# Designing a minibinder for the molybdopterin synthase catalytic subunit

A phenylalanine juts from a beta strand of the molybdopterin synthase catalytic subunit, in the middle of a site bordered by loops and helices. The starting design, a 92-residue minibinder, lays its first strand alongside that target strand and gathers nonpolar side chains around the ring.

Target sequence: MSKKVFIEGAISPEFIAESIAENVVKAIEYTAYEEMANEALTAVREKAFAEFDLVCMHIYHSLGVVKAGEICLFVFVSAGHRTSVYKATEAIVNWIKTDVPIFGKEIFENEDFIWKQNK

Starting binder: QTTFLFLFFLIDDDGKAVAEAQEMIKFDPKKFKGKGDVKIGDDTFTVNITVTGDTVTVEITNKKSGKTYTFEFPYDDAGLDVPFDFDDDDDQ

This is the structural model for those sequences.
Amino acid sequence: MSKKVFIEGAISPEFIAESIAENVVKAIEYTAYEEMANEALTAVREKAFAEFDLVCMHIYHSLGVVKAGEICLFVFVSAGHRTSVYKATEAIVNWIKTDVPIFGKEIFENEDFIWKQNK
Amino acid sequence: QTTFLFLFFLIDDDGKAVAEAQEMIKFDPKKFKGKGDVKIGDDTFTVNITVTGDTVTVEITNKKSGKTYTFEFPYDDAGLDVPFDFDDDDDQ
């Protein structure tokens, strides 16, 4: 089991109970179907350049484990007008959330429970 | 003349991505250097932007943990050799 997002077999009642008791998120594990995600990001870029008068745009999204307090997404946008930059950035972020197949699994403070389950 | 916006998201204690946007002033893109602090929840980030030649470097440091992120990319993307004929209603 490489990514711990998928638990083999039935999830035990003990695992569920411990996970519910620890609601403080320690990290998120991001996964993606990278080819599909890159195609979707390309479509987001094309749509943004077609709809807004942008000069350049850069998008970086993390994969793997990202701890609380760490950056998971960075978006840079430039345009000739301040209004275009704000409008475009809002649209781009919304399109990433809706159209790009990147998935996050929450990892809670009860990390020992997870390790015990994966023996 | 160009307005930059960068936006980054970090994970809070509830597992939610929290965003912060920072507006940038119009400037000569080949000689820009800017620094500022951004506060998101209990974390404070120092953001340092330098434009040298055609390269933009953004360094983001969490002041509590000392962790630093560096993003480098060309400012002169393929569409950037810029007609100046744009709208000149900048904010100064």

All structures and binding effects here are computed predictions, not experimental findings. Each trial alters the binder and is compared with the baseline, the best design so far.

1. Q: The Asp87 to Lys variant binds better than the baseline. Agree or disagree? A: Disagree; predicted binding is about equal. Neither side chain at this binder loop position keeps hold of the target, which may be why reversing the charge matters so little. The starting design remains the baseline.

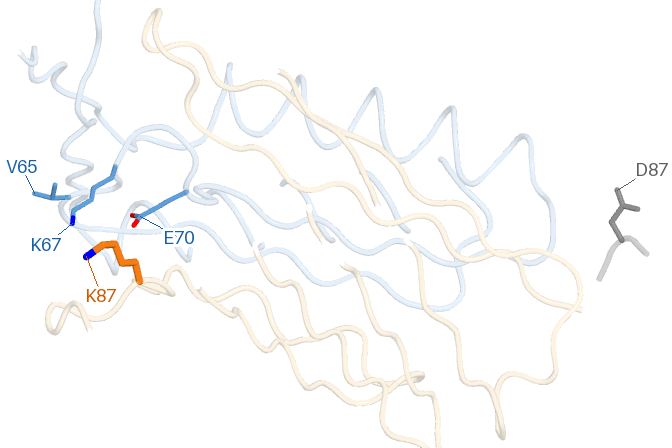
Asp87 to Lys, with the old side chain in gray overlaid on the new pose, the new one in orange, and target Val65, Lys67 and Glu70 in blue. These views use one predicted model apiece and draw its polar contacts as dashes; some don't hold up in repeat predictions, and the text doesn't count them.

2. Q: With Glu72 to Arg and Asp87 to Glu, binding stays about the same. True or false? A: True, as modelled. Binder position 72, on the sixth strand, only grazes target Tyr60 with either side chain, and position 87 still has no lasting partner. Neither substitution is kept.

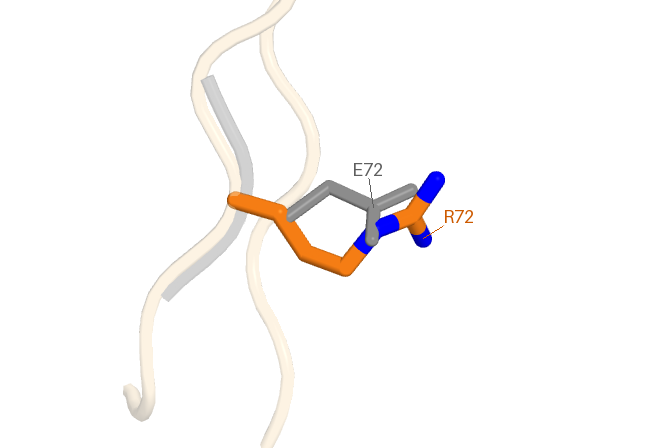
Glu72 to Arg, with no target residue near enough to draw.

3. Q: Is it true that Glu72 to Lys leaves binding unaffected? A: Yes, essentially no change is predicted. Lys72 forms a backbone hydrogen bond with target Tyr60. Elsewhere, binder Glu23 loses its links to target Arg82 and Tyr86, while binder Met24 meets that tyrosine. The gains and losses may cancel, and the baseline stands.

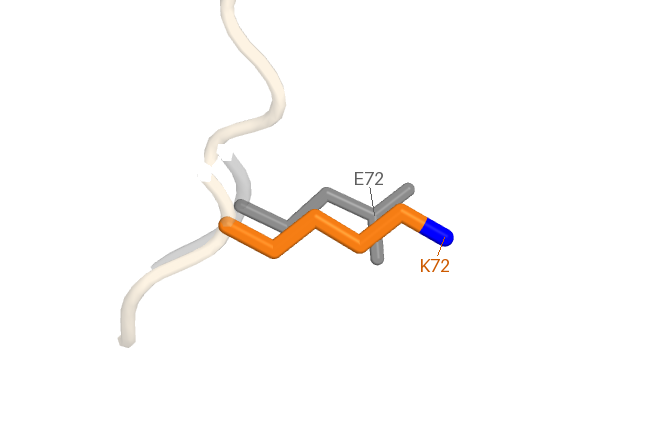
Glu72 to Lys, with no target residue in drawing range.

4. Q: Is Phe73 to Ser worth making? A: Probably not; binding is predicted to fall. From the binder's sixth strand, Phe73 nestles among target His58, Tyr60, Phe74 and Phe76. Serine hydrogen-bonds to the histidine and tyrosine but reaches neither phenylalanine. Those bonds seem a poor exchange for a ring covering an aromatic patch, so Phe73 stays.

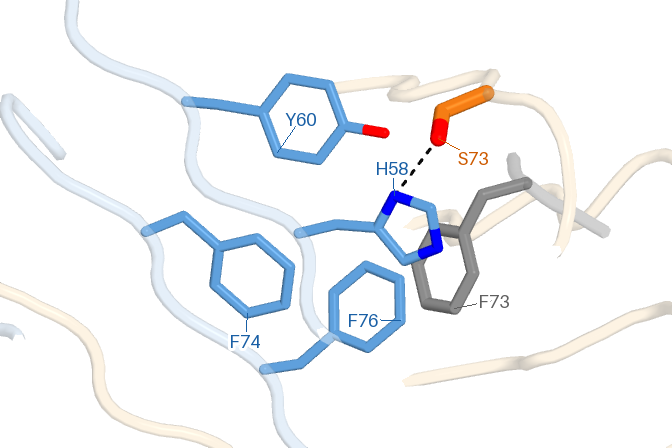
Phe73 to Ser beside target His58, Tyr60, Phe74 and Phe76.

5. Q: If I order Phe6 to Asp with Asp12 to Ile, should I expect better or worse binding? A: Better; predicted binding improves, and this pair enters the baseline. Both sit on the binder's first strand. Phe6 lies against target Phe74, whereas Asp6 pairs its backbone with target Val77, touches Val85 and hydrogen-bonds to Thr89. Asp12 only skims target Val25 and Ala68, whereas Ile12 settles among target Ile28, Tyr30, Val66, Lys67, Ala68 and Cys72, with backbone bonds to Gly69 and Glu70.

The pose shifts, and the strand appears to slide by one residue: binder Phe4, Asp6 and Ile12 take over roles held by Thr3, Leu5 and Ile11. Isoleucine plausibly suits its largely nonpolar pocket, and aspartate can accept a bond from a threonine hydroxyl, but neither substitution can be credited alone.

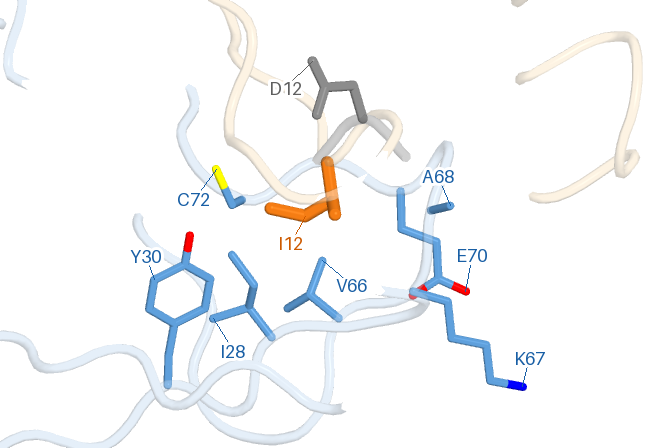
Asp12 to Ile, with the old binder overlaid on the new pose, among target residues including Ile28, Tyr30, Val66 and Cys72.

6. Q: Weaker or stronger: the binder with Ala17 to Trp? A: Much weaker, by prediction. Ala17, on the binder's second strand, brushes target Tyr30 and Cys72, while tryptophan finds no stable contact. Losing such light touches hardly explains the drop, though the bulky ring may be hard to accommodate. The substitution is dropped.

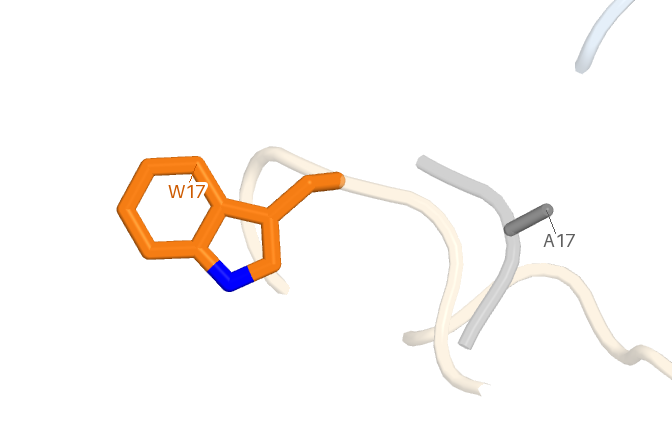
Ala17 to Trp, with the old binder overlaid on the new pose and no target residue close enough to show.

7. Q: Phe4 to Leu makes a better binder than the baseline. Agree or disagree? A: Disagree; it is predicted to bind worse. Near the start of the binder's first strand, Phe4 pairs its backbone with target Ala79 and leans on His81 and Arg82. Leucine merely skims target Ala79 and Gly80, the pose moves, and binder Tyr75 loses target Ser78. The broad, flat ring probably helps pin this end of the strand, and it stays.

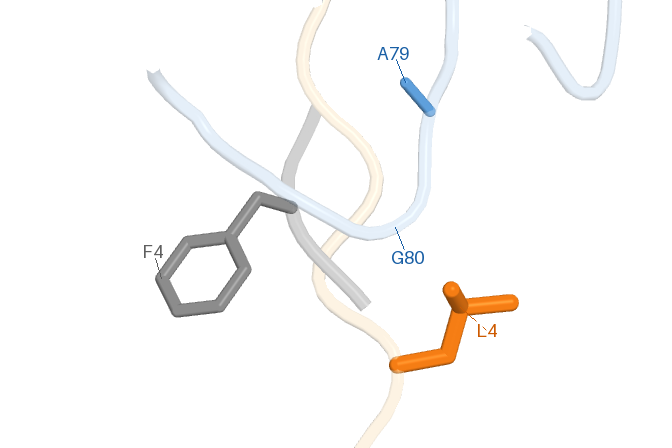
Phe4 to Leu near target Ala79 and Gly80, with the old binder overlaid on the new pose.

8. Q: The variant with Met24 to Ile and Phe45 to Thr binds about as well as the baseline. True or false? A: False; its modelled binding is worse. On the binder's second strand, either residue at 24 meets target Arg82, Val85 and Tyr86. On the fourth, Thr45 loses a faint touch on target Gly69. These contacts explain little, and either substitution could be responsible. Both are discarded.

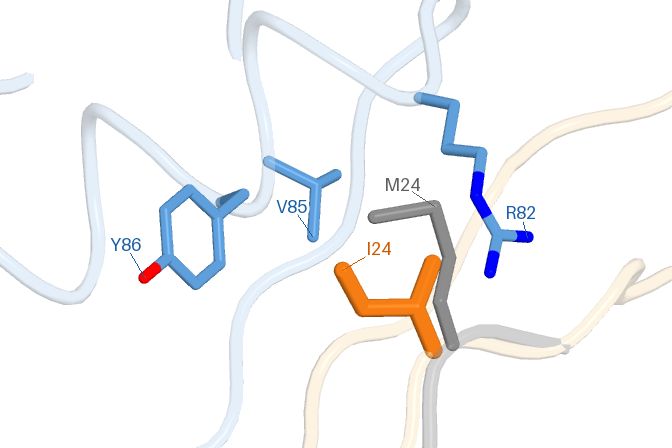
Met24 to Ile beside target Arg82, Val85 and Tyr86.

9. Q: Is it true that Ala19 to Leu leaves binding unaffected? A: No, binding is expected to drop. Neither residue at this second-strand position engages the target steadily. The variant even gains contacts elsewhere, including a salt bridge from binder Glu20 to target Lys97, so the contacts do not account for the loss. Ala19 stays.

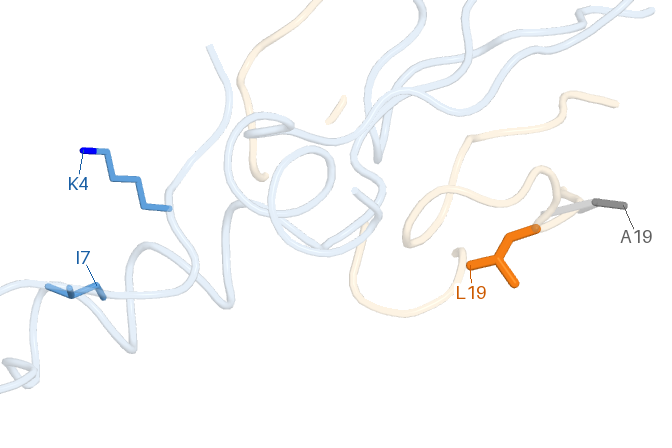
Ala19 to Leu with target Lys4 and Ile7.

10. Q: How about Leu10 to Ala with Ile11 to Arg: worth it? A: Probably not; a large fall in binding is predicted. In the binder's first strand, Ala10 keeps the backbone bonds to target Cys72 and Leu73 but loses leucine's packing against them. Arg11 still touches target Gly69 and Ile71 but loses Glu70, despite their opposite charges, and the pose shifts. Backbone pairing apparently needs nonpolar support here, although the two effects cannot be separated. The baseline is unchanged.

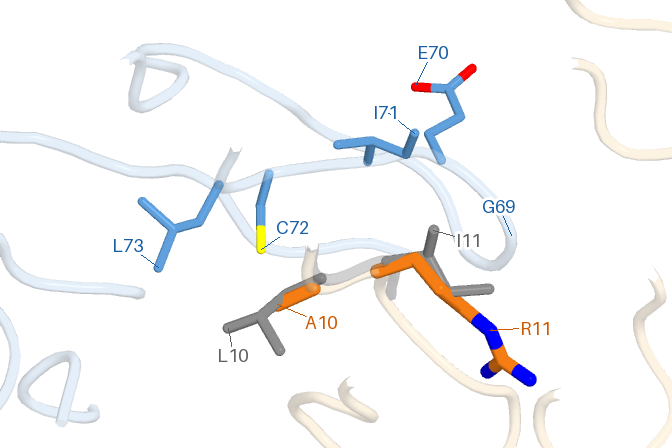
Leu10 to Ala and Ile11 to Arg along target Gly69, Glu70, Ile71, Cys72 and Leu73.

11. Q: I'm considering ordering Tyr75 to Phe. Does it bind better or worse than the baseline? A: Worse; computed binding drops. From a binder loop, Tyr75 rests against target Val55, Cys56, Phe76 and Ser78, and hydrogen-bonds to that serine. Phenylalanine loses the bond and the Phe76 contact. Since the side chains differ only by a hydroxyl, that group probably helps seat the ring. Tyr75 is retained.

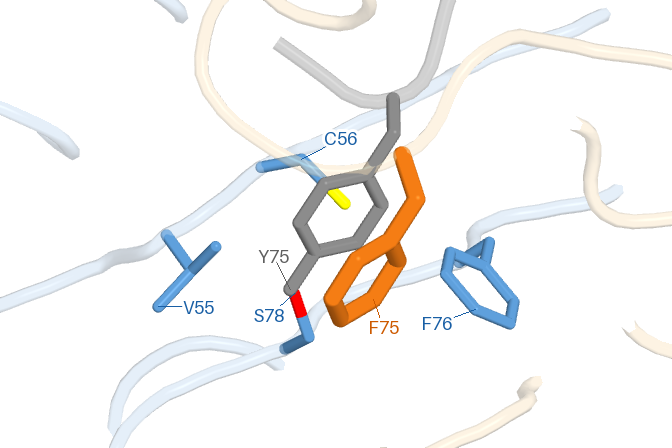
Tyr75 to Phe beside target Val55, Cys56, Phe76 and Ser78.

12. Q: Weaker or stronger: the binder with Ala17 to Gly? A: Stronger, in the prediction, and Gly17 joins the baseline. This second-strand position trades glancing contacts with target Tyr30 and Cys72 for one with Val25. As the pose adjusts, binder Phe4 gains target Gly80 and Val85, and binder Phe8 exchanges target Thr89 for Leu73, while some other packing is lost. Together with the tryptophan result, this suggests that less bulk or more flexibility at 17 lets the surrounding interface settle.

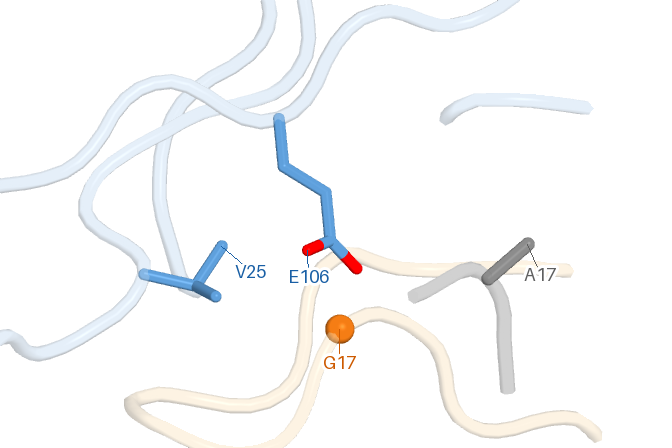
Ala17 to Gly near target Val25 and Glu106, with the old binder overlaid on the new pose.

13. Q: Asp77 to Ser with Asp81 to Glu improves on the baseline. Agree or disagree? A: Disagree; predicted binding is worse. Both lie in the binder's closing loop region. Ser77 keeps a light touch on target Val55 and adds one on Cys56, while position 81, previously unengaged, brushes target His58. Such marginal contacts offer no clear cause, and neither substitution is carried forward.

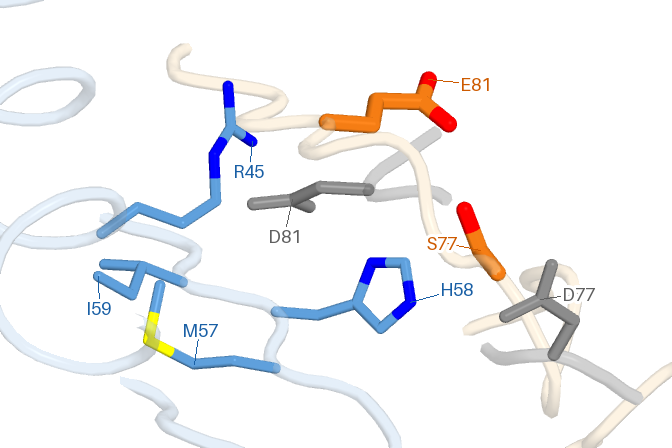
Asp77 to Ser and Asp81 to Glu with target Arg45, Met57, His58 and Ile59.

14. Q: The Phe45 to Tyr variant and the baseline bind about equally. True or false? A: False; the variant is predicted to bind far worse. In this baseline, Phe45 reaches from the fourth strand to target Ile71. Tyrosine instead hydrogen-bonds to the backbone of target Gly69, while binder Phe8 and Phe9 lose target Leu73 and Phe74, respectively. The position may prefer a wholly nonpolar side chain, which would also fit the earlier variant containing Thr45. Phe45 stays.

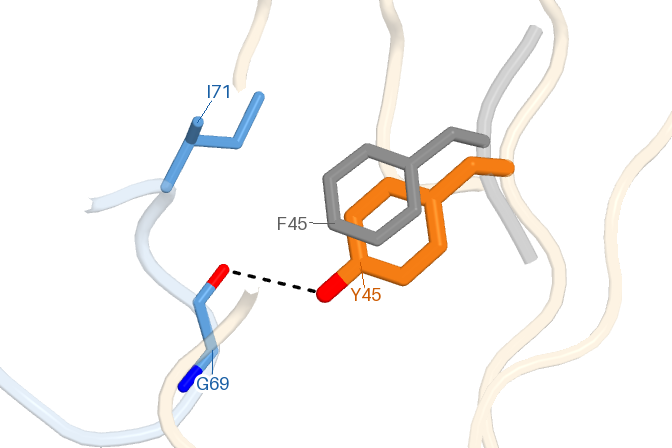
Phe45 to Tyr beside target Gly69 and Ile71.

15. Q: Is it true that Ile11 to Ala with Val82 to Leu leaves binding unaffected? A: No, a steep drop is predicted. On the first strand, Ile11 covers target Glu70 and Ile71, but alanine reaches only Ile71. Binder Leu7, Phe8 and Phe9 also lose some packing. Binder loop position 82 goes from no lasting contact to grazing target Arg45. Thinner packing along the strand is a plausible cause, though Leu82 cannot be ruled out. Neither is kept.

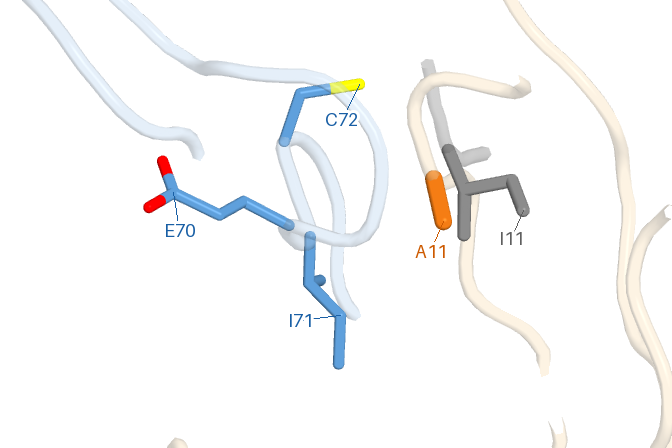
Ile11 to Ala beside target Glu70, Ile71 and Cys72.

16. Q: Would Ala78 to Gly be worthwhile? A: Probably not; modelled binding falls sharply. Ala78, in a binder loop, just reaches target Val55, and glycine does not. Binder Gln22 also loses its hold on target Tyr86 and Thr89. The direct loss seems too small for the effect, so glycine may be loosening the loop that carries binder Tyr75. The baseline keeps Ala78.

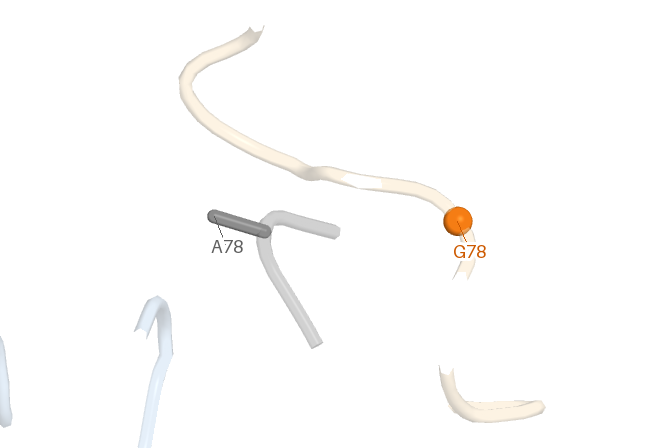
Ala78 to Gly, with the old binder overlaid on the new pose and no target residue near enough to appear.

17. Q: If I order Leu5 to Phe, does it bind better or worse than the baseline? A: Far worse, according to the prediction. Leu5, on the first strand, sits against target Phe76. Phenylalanine keeps that contact and adds target Ser78, but farther along, binder Asp14 leaves target Ala68 and replaces binder Gly15 as the backbone partner of target Val25. The larger ring may disturb how the whole strand sits. Leu5 stays.

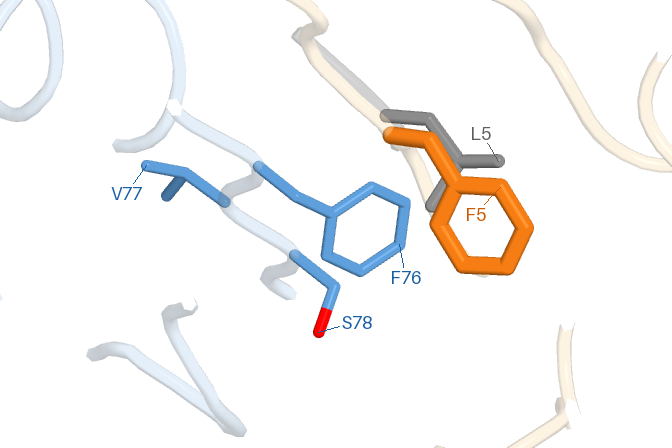
Leu5 to Phe beside target Phe76, Val77 and Ser78.

The best design overall comes from trial 12 and carries Phe6 to Asp, Asp12 to Ile and Ala17 to Gly. It is predicted to bind far better than the starting design, and its interface is modelled with confidence.

Final binder: QTTFLDLFFLIIDDGKGVAEAQEMIKFDPKKFKGKGDVKIGDDTFTVNITVTGDTVTVEITNKKSGKTYTFEFPYDDAGLDVPFDFDDDDDQ

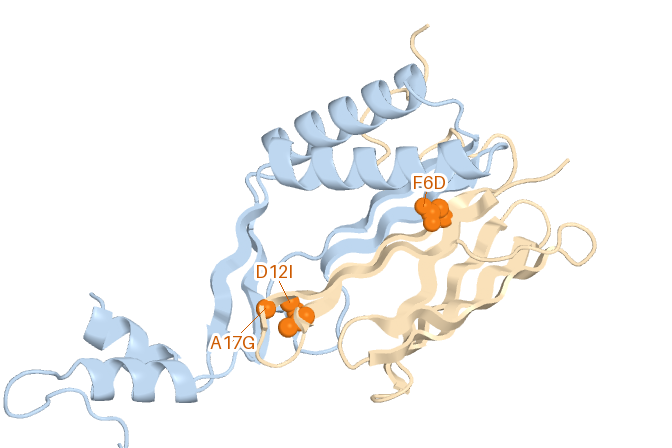
The final complex, with the target in pale blue, the binder in pale orange and side chains that differ from the start as orange spheres.

What does this target want from a binder? The predictions favor a strand, binder residues 4 to 12, whose backbone pairs with the target from Ala79 back to Gly69. On one face, they favor an aromatic Phe4 against target His81 and Arg82, and the combination of Asp6 bonded to target Thr89 with Ile12 in the pocket by target Ile28. Binder Phe8 and Leu10 supply nonpolar packing between them. On the other face, binder Leu5, Leu7, Phe9 and Ile11 cover the target's nonpolar ridge of Phe76, Phe74 and Ile71.

Around that strand, the predictions favor particular rings: binder Phe73 on the target's aromatic patch, Tyr75 with its hydroxyl for target Ser78, and Phe45 without one beside target Ile71. They favor glycine at binder position 17 but alanine at 78. They argue against adding bulk at binder positions 5, 17 or 19, against stripping nonpolar side chains from 10 and 11 (tested only in double substitutions), and against trading ring packing for a new hydrogen bond.